Study questions: a nanobody against a DUF6984 family protein

The patch of target surface that the binder covers is a greasy, aromatic sheet of strands, edged by loops and studded with acidic side chains. It belongs to a DUF6984 family protein from Bacteroidota, and the sequence shown may be only one domain of it. The binder is a nanobody, which reaches its target mainly through three loops, CDR1, CDR2 and CDR3. Every structure and outcome below is computed, not measured, so whether any of these designs really binds is unknown.

Target sequence: MEHLMLVEFMERNRRITKDEGRLLEFLIEKSSLEVPENWKDILVVSPMDDGGMGSLSLSLPPYDNENHSFGREVSTCNFLDSDGVLVIASLYLDENDRLFELDMWKVDFQPLLKIPDKFNENEWEKT
Starting nanobody: EVQLVESGGGLVQAGGFLRLSCELRGSSSSISTSAWFRQAPGKEREFVAGMHKLTYYEEFVKGRFTISRDNAKSTVYLQMSSLKPEDTAIYFCARGLGRRNFLLMDEYDYWGRGTQVTVSS

Backbone model:
Amino acid sequence: MEHLMLVEFMERNRRITKDEGRLLEFLIEKSSLEVPENWKDILVVSPMDDGGMGSLSLSLPPYDNENHSFGREVSTCNFLDSDGVLVIASLYLDENDRLFELDMWKVDFQPLLKIPDKFNENEWEKT
Amino acid sequence: EVQLVESGGGLVQAGGFLRLSCELRGSSSSISTSAWFRQAPGKEREFVAGMHKLTYYEEFVKGRFTISRDNAKSTVYLQMSSLKPEDTAIYFCARGLGRRNFLLMDEYDYWGRGTQVTVSS
Repeated sequence: MEHLMLVEFMERNRRITKDEGRLLEFLIEKSSLEVPENWKDILVVSPMDDGGMGSLSLSLPPYDNENHSFGREVSTCNFLDSDGVLVIASLYLDENDRLFELDMWKVDFQPLLKIPDKFNENEWEKT
Repeated sequence: EVQLVESGGGLVQAGGFLRLSCELRGSSSSISTSAWFRQAPGKEREFVAGMHKLTYYEEFVKGRFTISRDNAKSTVYLQMSSLKPEDTAIYFCARGLGRRNFLLMDEYDYWGRGTQVTVSS
């Protein structure tokens, strides 16, 4: 049971958490992508093996991205984790312009602790 | 179809400097992260510096090495200064999408053949 619960948390097609929904909503709105009104309820995500930094593969039914590849980045943002470490979040589409991936890079490569309430736009001003 | 060509290695005295270059030849549409790794004799290949949205450096080179790029030439550079004998290694350019933990070699699809850097005391 414990092993199955861990596998479901780390590798399963699941629904987004509330915090993940807040982050994805920010990135989707910034990207000007059109998504169904109920996207939060139907979006399927799977945690990626990134050392716990919070990256997700994304699949918005009826589309399946199993055999699709990276197409382009459409929006990005940043925030501080609860330990003060910078996290860069990026929204990617596949080659057919469908939701593909939330990329999370915590700059010390340690596990993500918490997605905050607010996010910062525009990365090039933070050289 | 993608080829990475490193250059700029050589023999230098401690305290000296070198500039490594890594030219991308071929399609670049699936490359968003560039990195330098190094491998000393008998050791495993290790991350040195990378460029993924921001630059990132391992502690043992911070302040001494600078990664940069020239998109018009499809080239990434590693400016190395204050070189030490322990910096002696083959330096490899790596490129990929950087979709996960870009410290890991498995995150890179394209690799150069490497360029030797030798720092004499």

Residues are counted straight along each chain, not by an antibody scheme. On the target, the strands offer I88, Y92, F100 and W105 as greasy or aromatic surface, with E73, E101 and D103 as acids. Nearby loops add M48, D49, D50, F70, F109, W124 and E125. The starting nanobody has no dependable modelled placement on this patch, so its contacts cannot be listed. Each candidate changes the best design so far, which starts as this sequence.

The first candidate combines H52N in the binder's CDR2, a ring exchanged for a small polar amide, with R99L in CDR3, a positive charge exchanged for a greasy chain. Does it rank higher or lower?

Prediction: it ranks lower, and the starting design stays. Neither version settles into a trustworthy pose, so there are no contacts at 52 or 99 to explain the result.

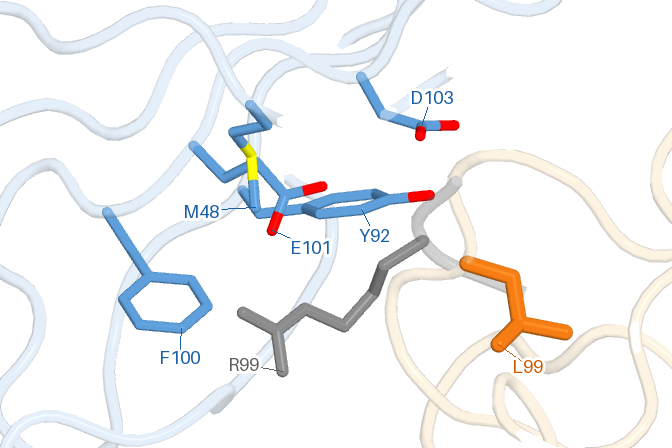
Close-up of the binder mutation R99L, with the old side chain in gray, the new one in orange and the target's M48, Y92, F100, E101 and D103 in blue. Only one of the repeated predictions is pictured each time, with dashes for its possible hydrogen bonds; the text counts only contacts that most of the models share.

What if R99L is paired instead with K53Y, which puts an aromatic ring in place of a charged lysine in CDR2?

Prediction: this pair is disfavored by the calculation too. The pose remains uncertain before and after, so the contacts give no reason, and the two mutations cannot be told apart.

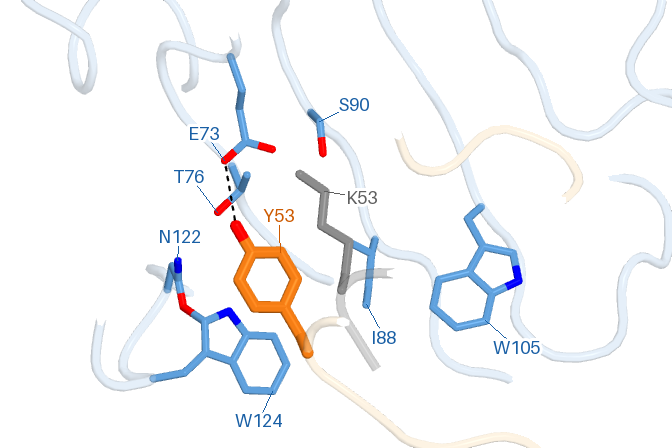
Close-up of the binder mutation K53Y near the target's E73, T76, I88, W105 and W124.

Next, K53Y is joined by L97Y, which gives CDR3 a tyrosine where it had a leucine. How does this candidate fare against the starting design?

Prediction: the two mutations together are predicted to impair binding. Again no reliable contacts exist for either residue, old or new, and the cause stays open.

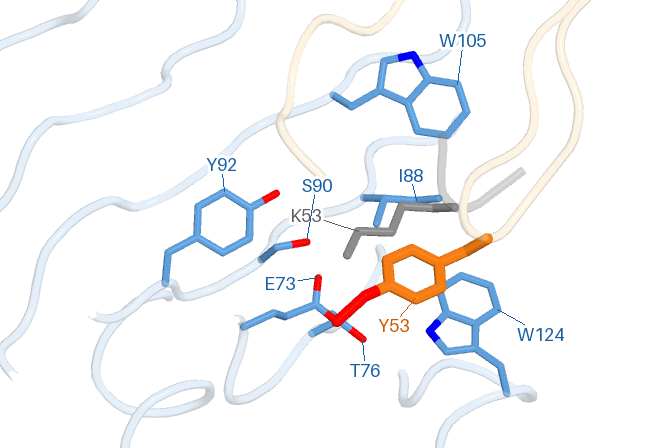
Close-up of the binder mutation K53Y near the target's E73, T76, I88, Y92 and W124.

Now both mutations fall in CDR2: H52N and K53Y, side by side. Is the modelled interaction stronger or weaker?

Prediction: it gets weaker, and the starting design is kept. With no firm placement for either version, nothing at the interface accounts for the drop.

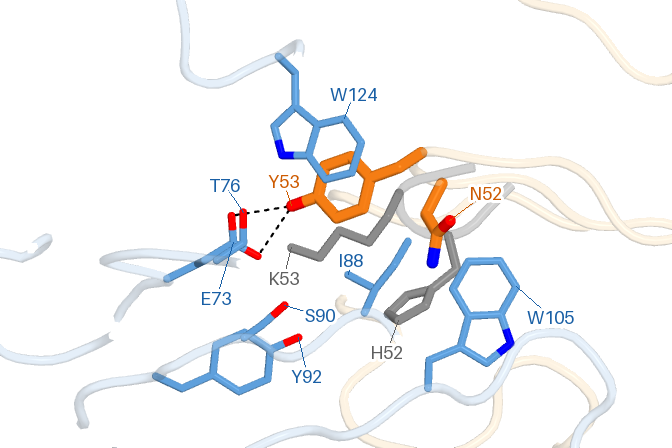
Close-up of the binder mutations H52N and K53Y near the target's E73, T76, I88, W105 and W124.

Suppose K53Y comes with S32K, which swaps a small serine in CDR1 for a long, positively charged lysine. Which way does the ranking move?

Prediction: down. Added positive charge might seem welcome near so many acids, but the model places neither residue with confidence, so that idea goes untested here.

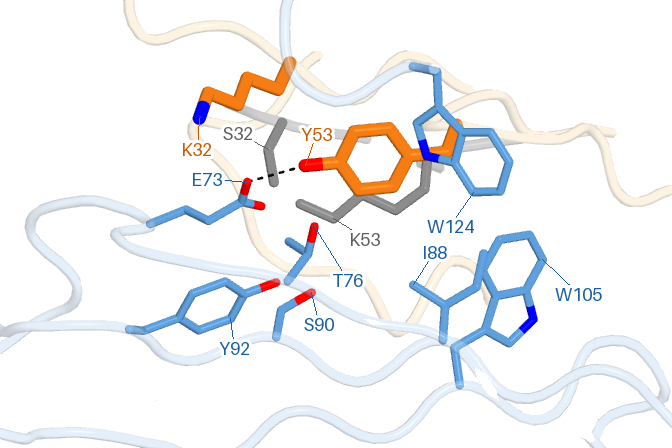
Close-up of the binder mutations S32K and K53Y near the target's E73, T76, I88, Y92 and W124.

Another candidate carries L54I in CDR2, a subtle change of greasy shape, and R100I in CDR3, which removes a positive charge. Is it favored or disfavored?

Prediction: it is disfavored by the calculation. The starting design remains the reference, and the lack of a settled pose leaves both positions unexplained.

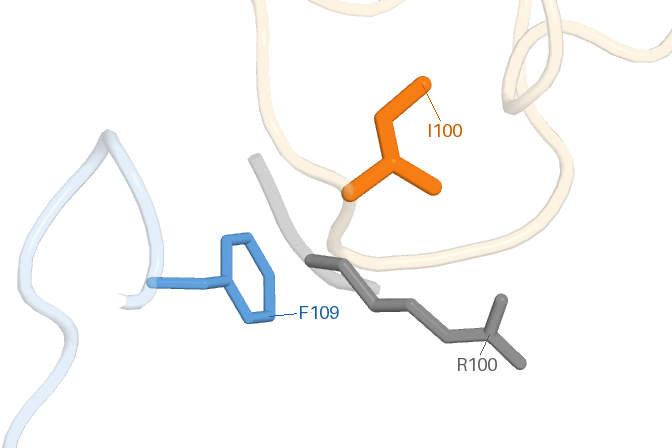
Close-up of the binder mutation R100I, with the old binder laid onto the new pose, near the target's F109.

Two mutations already seen in other pairings, L97Y and R99L, are now combined in CDR3. What does the model make of them together?

Prediction: the candidate ranks higher and becomes the best design so far, so Y97 and L99 are carried forward. The model now places the binder with confidence. Y97 lies against the target's F70, Y92 and F100 and hydrogen-bonds to E101. L99 rests on W105, while its backbone hydrogen-bonds to D103. A likely reason is that an aromatic and a greasy side chain suit this aromatic surface. Only the pair is tested, so neither mutation can claim the gain.

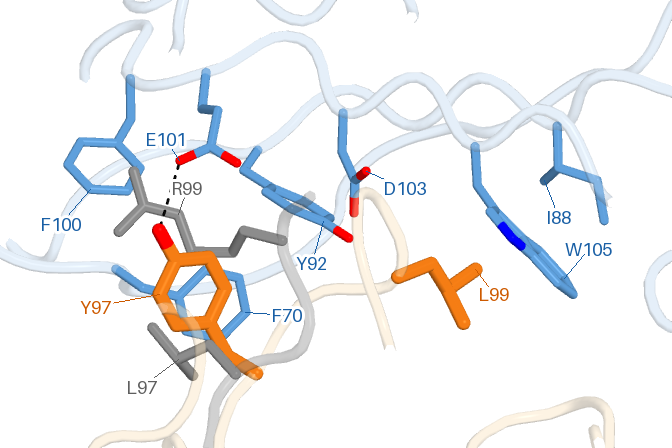
Close-up of the binder mutations L97Y and R99L, with the old binder laid onto the new pose, near the target's F70, Y92, F100, E101, D103 and W105.

With a pose in hand, consider R100Y and L103F, both in CDR3. One gives up a positive charge for an aromatic ring; the other enlarges a greasy side chain. Better or worse?

Prediction: far worse, so both are dropped. In the best design so far, R100 forms a salt bridge with the target's E101, touches M48 and D103, and makes a backbone hydrogen bond to D103. L103 sits against F109. The candidate has no dependable pose. Losing the charge that faces E101 probably hurts, though the part played by L103F is unknown.

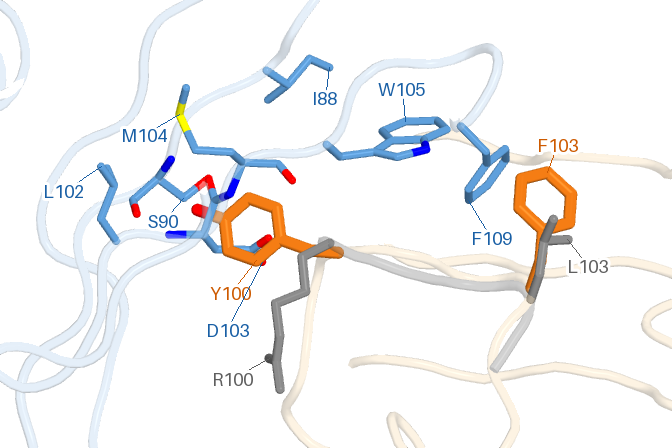
Close-up of the binder mutations R100Y and L103F, with the variant laid onto the earlier design's pose, near the target's D103, M104, W105 and F109.

Would histidine serve at that position? This candidate has R100H, along with F102Y, which adds a hydroxyl to a CDR3 phenylalanine.

Prediction: it ranks lower and is set aside. The same R100 contacts are at stake, as is the contact of F102 with the target's W105 and F109, and no confident placement survives. Histidine is mostly uncharged at neutral pH, so it may be a poor stand-in for arginine opposite E101.

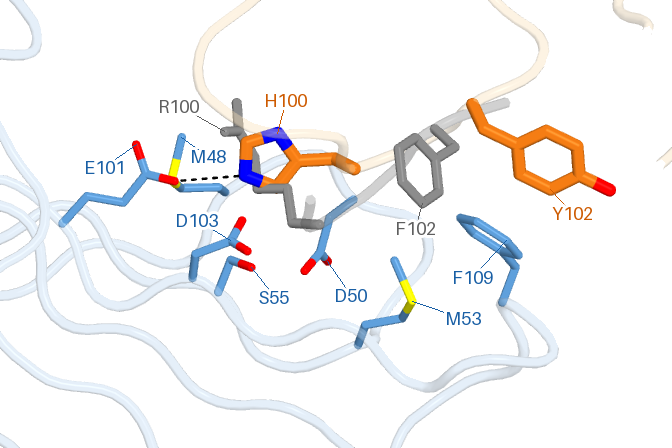
Close-up of the binder mutations R100H and F102Y near the target's M48, D50, E101, D103 and F109.

What if the positive charge moves along the loop? R100S removes it at one position and L103R adds it at another.

Prediction: the modelled interaction gets much weaker, and the previous best stands. R100 loses its acidic partner E101, L103 loses its greasy neighbor F109, and the model offers no firm pose in exchange. An arginine at 103 perhaps fits poorly against an aromatic ring, but the two changes are not separated.

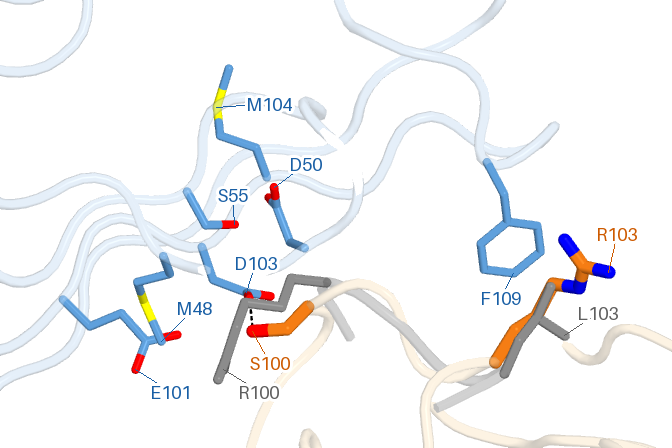
Close-up of the binder mutations R100S and L103R near the target's M48, E101, D103 and F109.

H52N returns, this time with G98T, which gives a CDR3 glycine a small polar side chain. Does the pair help or hurt?

Prediction: it is predicted to improve binding, and N52 and T98 are carried forward. The mutated positions hardly explain it: residue 52 has no steady contact before or after, and residue 98 only grazes the target's Y92 and D103 either way. The gains lie in neighboring residues. Y97 adds a backbone hydrogen bond to Y92, R100 adds a salt bridge with D103, and the N101 side chain hydrogen-bonds to the backbone of D49. The mutations may settle the loop, but that is a guess.

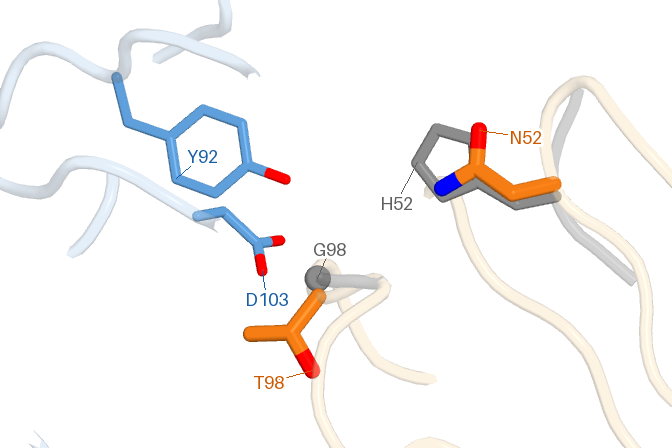
Close-up of the binder mutations H52N and G98T near the target's Y92 and D103.

Now L54G strips a greasy side chain from CDR2, and Y97N replaces an aromatic ring in CDR3 with a small amide. What follows?

Prediction: the candidate ranks far lower and is discarded. L54 had rested on the target's I88, W105 and W124; Y97 had touched F70 and Y92 and hydrogen-bonded to E101. The new version has no reliable pose. Both mutations remove greasy or aromatic surface, a plausible cause, but their shares cannot be divided.

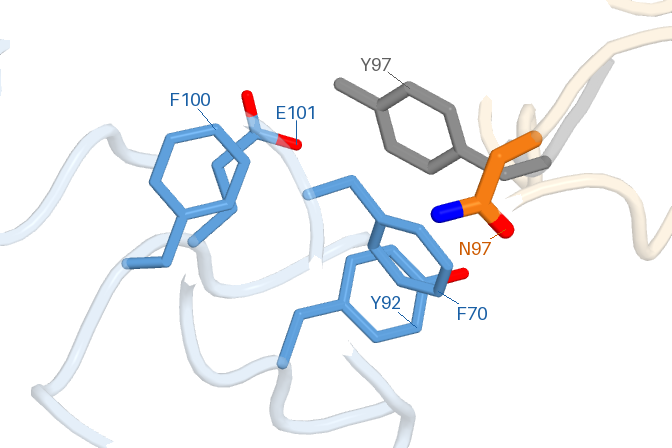
Close-up of the binder mutation Y97N, with the variant laid onto the earlier design's pose, near the target's F70, Y92, F100 and E101.

The next candidate makes CDR1 greasier with S30L and puts a positive charge back into CDR3 with L99R. How does it rank?

Prediction: far lower, so S30 and L99 stay. Before the change, S30 touches the target's F70, while L99 lies against I88 and W105 and makes a backbone hydrogen bond to D103. Afterwards the pose is lost. A charged side chain may suit I88 and W105 less well than leucine does, but S30L is not tested alone.

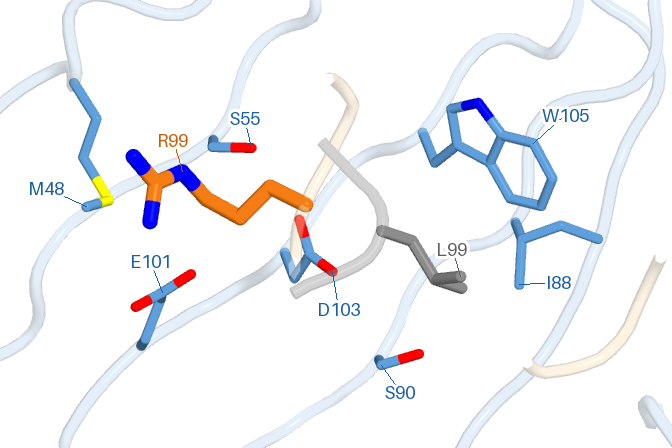
Close-up of the binder mutation L99R near the target's I88, E101, D103 and W105.

Could a gentler change at 99 be tolerated? L99I keeps the greasy character, while R100G, right beside it, removes a whole side chain.

Prediction: this candidate is strongly disfavored by the calculation, and the best design so far is unchanged. R100 had salt bridges with both E101 and D103, and glycine can form neither. That loss is a likely contributor. Whether isoleucine at 99 does any harm remains unresolved.

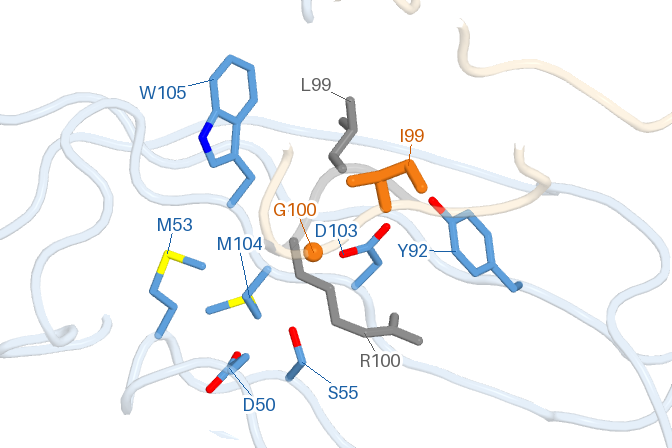
Close-up of the binder mutations L99I and R100G, with the variant laid onto the earlier design's pose, near the target's D50, D103, M104 and W105.

Position 30 comes up again with S30M, a longer, greasier side chain in CDR1. Its partner is E107Q, which removes a negative charge in CDR3. Up or down?

Prediction: up, so M30 and Q107 are kept. Residue 30 touches the target's F70 before and after, and residue 107 has no steady contact either way. Methionine may simply offer F70 more greasy surface than serine. Elsewhere the changes are mixed: L99 gains contact with D103, and L54 loses W124.

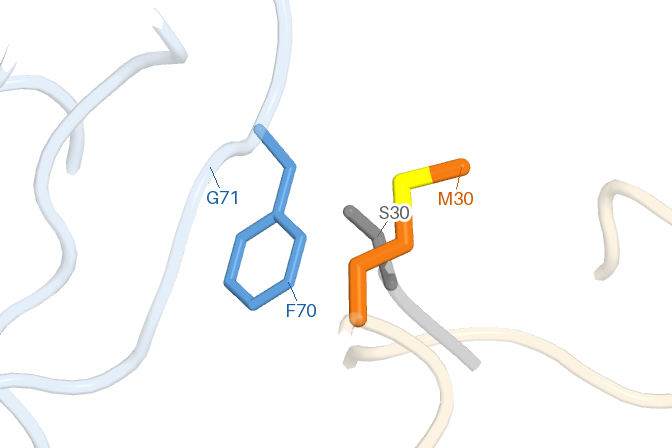
Close-up of the binder mutation S30M near the target's F70 and G71.

Finally for CDR2, K53Y is tried in this changed background, with S28T, a small polar swap in CDR1. What does the model say?

Prediction: the pair is predicted to boost binding, and T28 and Y53 are adopted. K53 had formed a salt bridge with the target's E73 and touched T76, I88 and W124. Y53 exchanges that bridge for a hydrogen bond to E73, keeps the other contacts and adds E125. The broader aromatic contact may outweigh the lost charge. N52 now reaches W105, although L99 no longer does. T28 has no steady contact, so its effect is unclear.

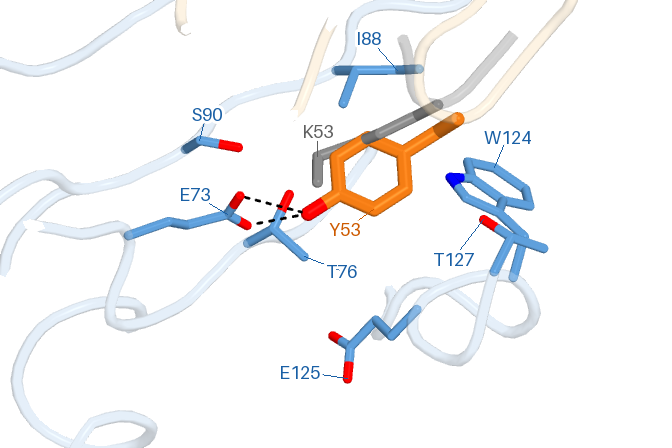
Close-up of the binder mutation K53Y near the target's E73, T76, I88, W124 and E125.

This last candidate is the overall best. It ranks far higher than the starting design, and its modelled pose is confident.

Final nanobody: EVQLVESGGGLVQAGGFLRLSCELRGSTSMISTSAWFRQAPGKEREFVAGMNYLTYYEEFVKGRFTISRDNAKSTVYLQMSSLKPEDTAIYFCARGYTLRNFLLMDQYDYWGRGTQVTVSS

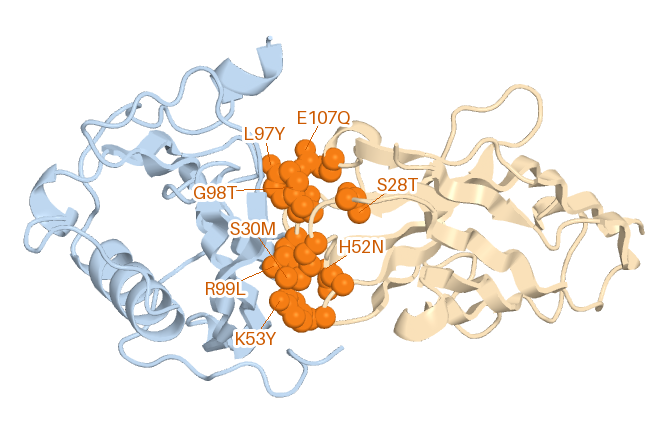
The whole final complex, with the target in pale blue, the binder in pale orange and the side chains that differ from the starting design as orange spheres.

What does this target want from a binder? The predictions favor a CDR3 that combines aromatic, greasy and positively charged side chains. At 97, tyrosine meets F70, Y92, F100 and E101. At 99, leucine suits the greasy surface around I88. At 100, arginine answers the acids E101 and D103; every replacement tried there ranks lower, though always alongside another mutation. N101 holds the backbone of D49, while F102 and L103 rest on F109, and the changes tried at those last two were never separated from the loss of R100.

In CDR2, the predictions favor tyrosine at 53, facing E73, I88 and W124, but only in the later background: K53Y ranks lower in every earlier pairing. Leucine at 54 covers I88 and W105, and Y56 reaches F109. In CDR1, methionine at 30 is favored beside F70, with its share of the gain uncertain. The changes to avoid are those that take the positive charge from 100 or trim the aromatic and greasy side chains that cover the sheet.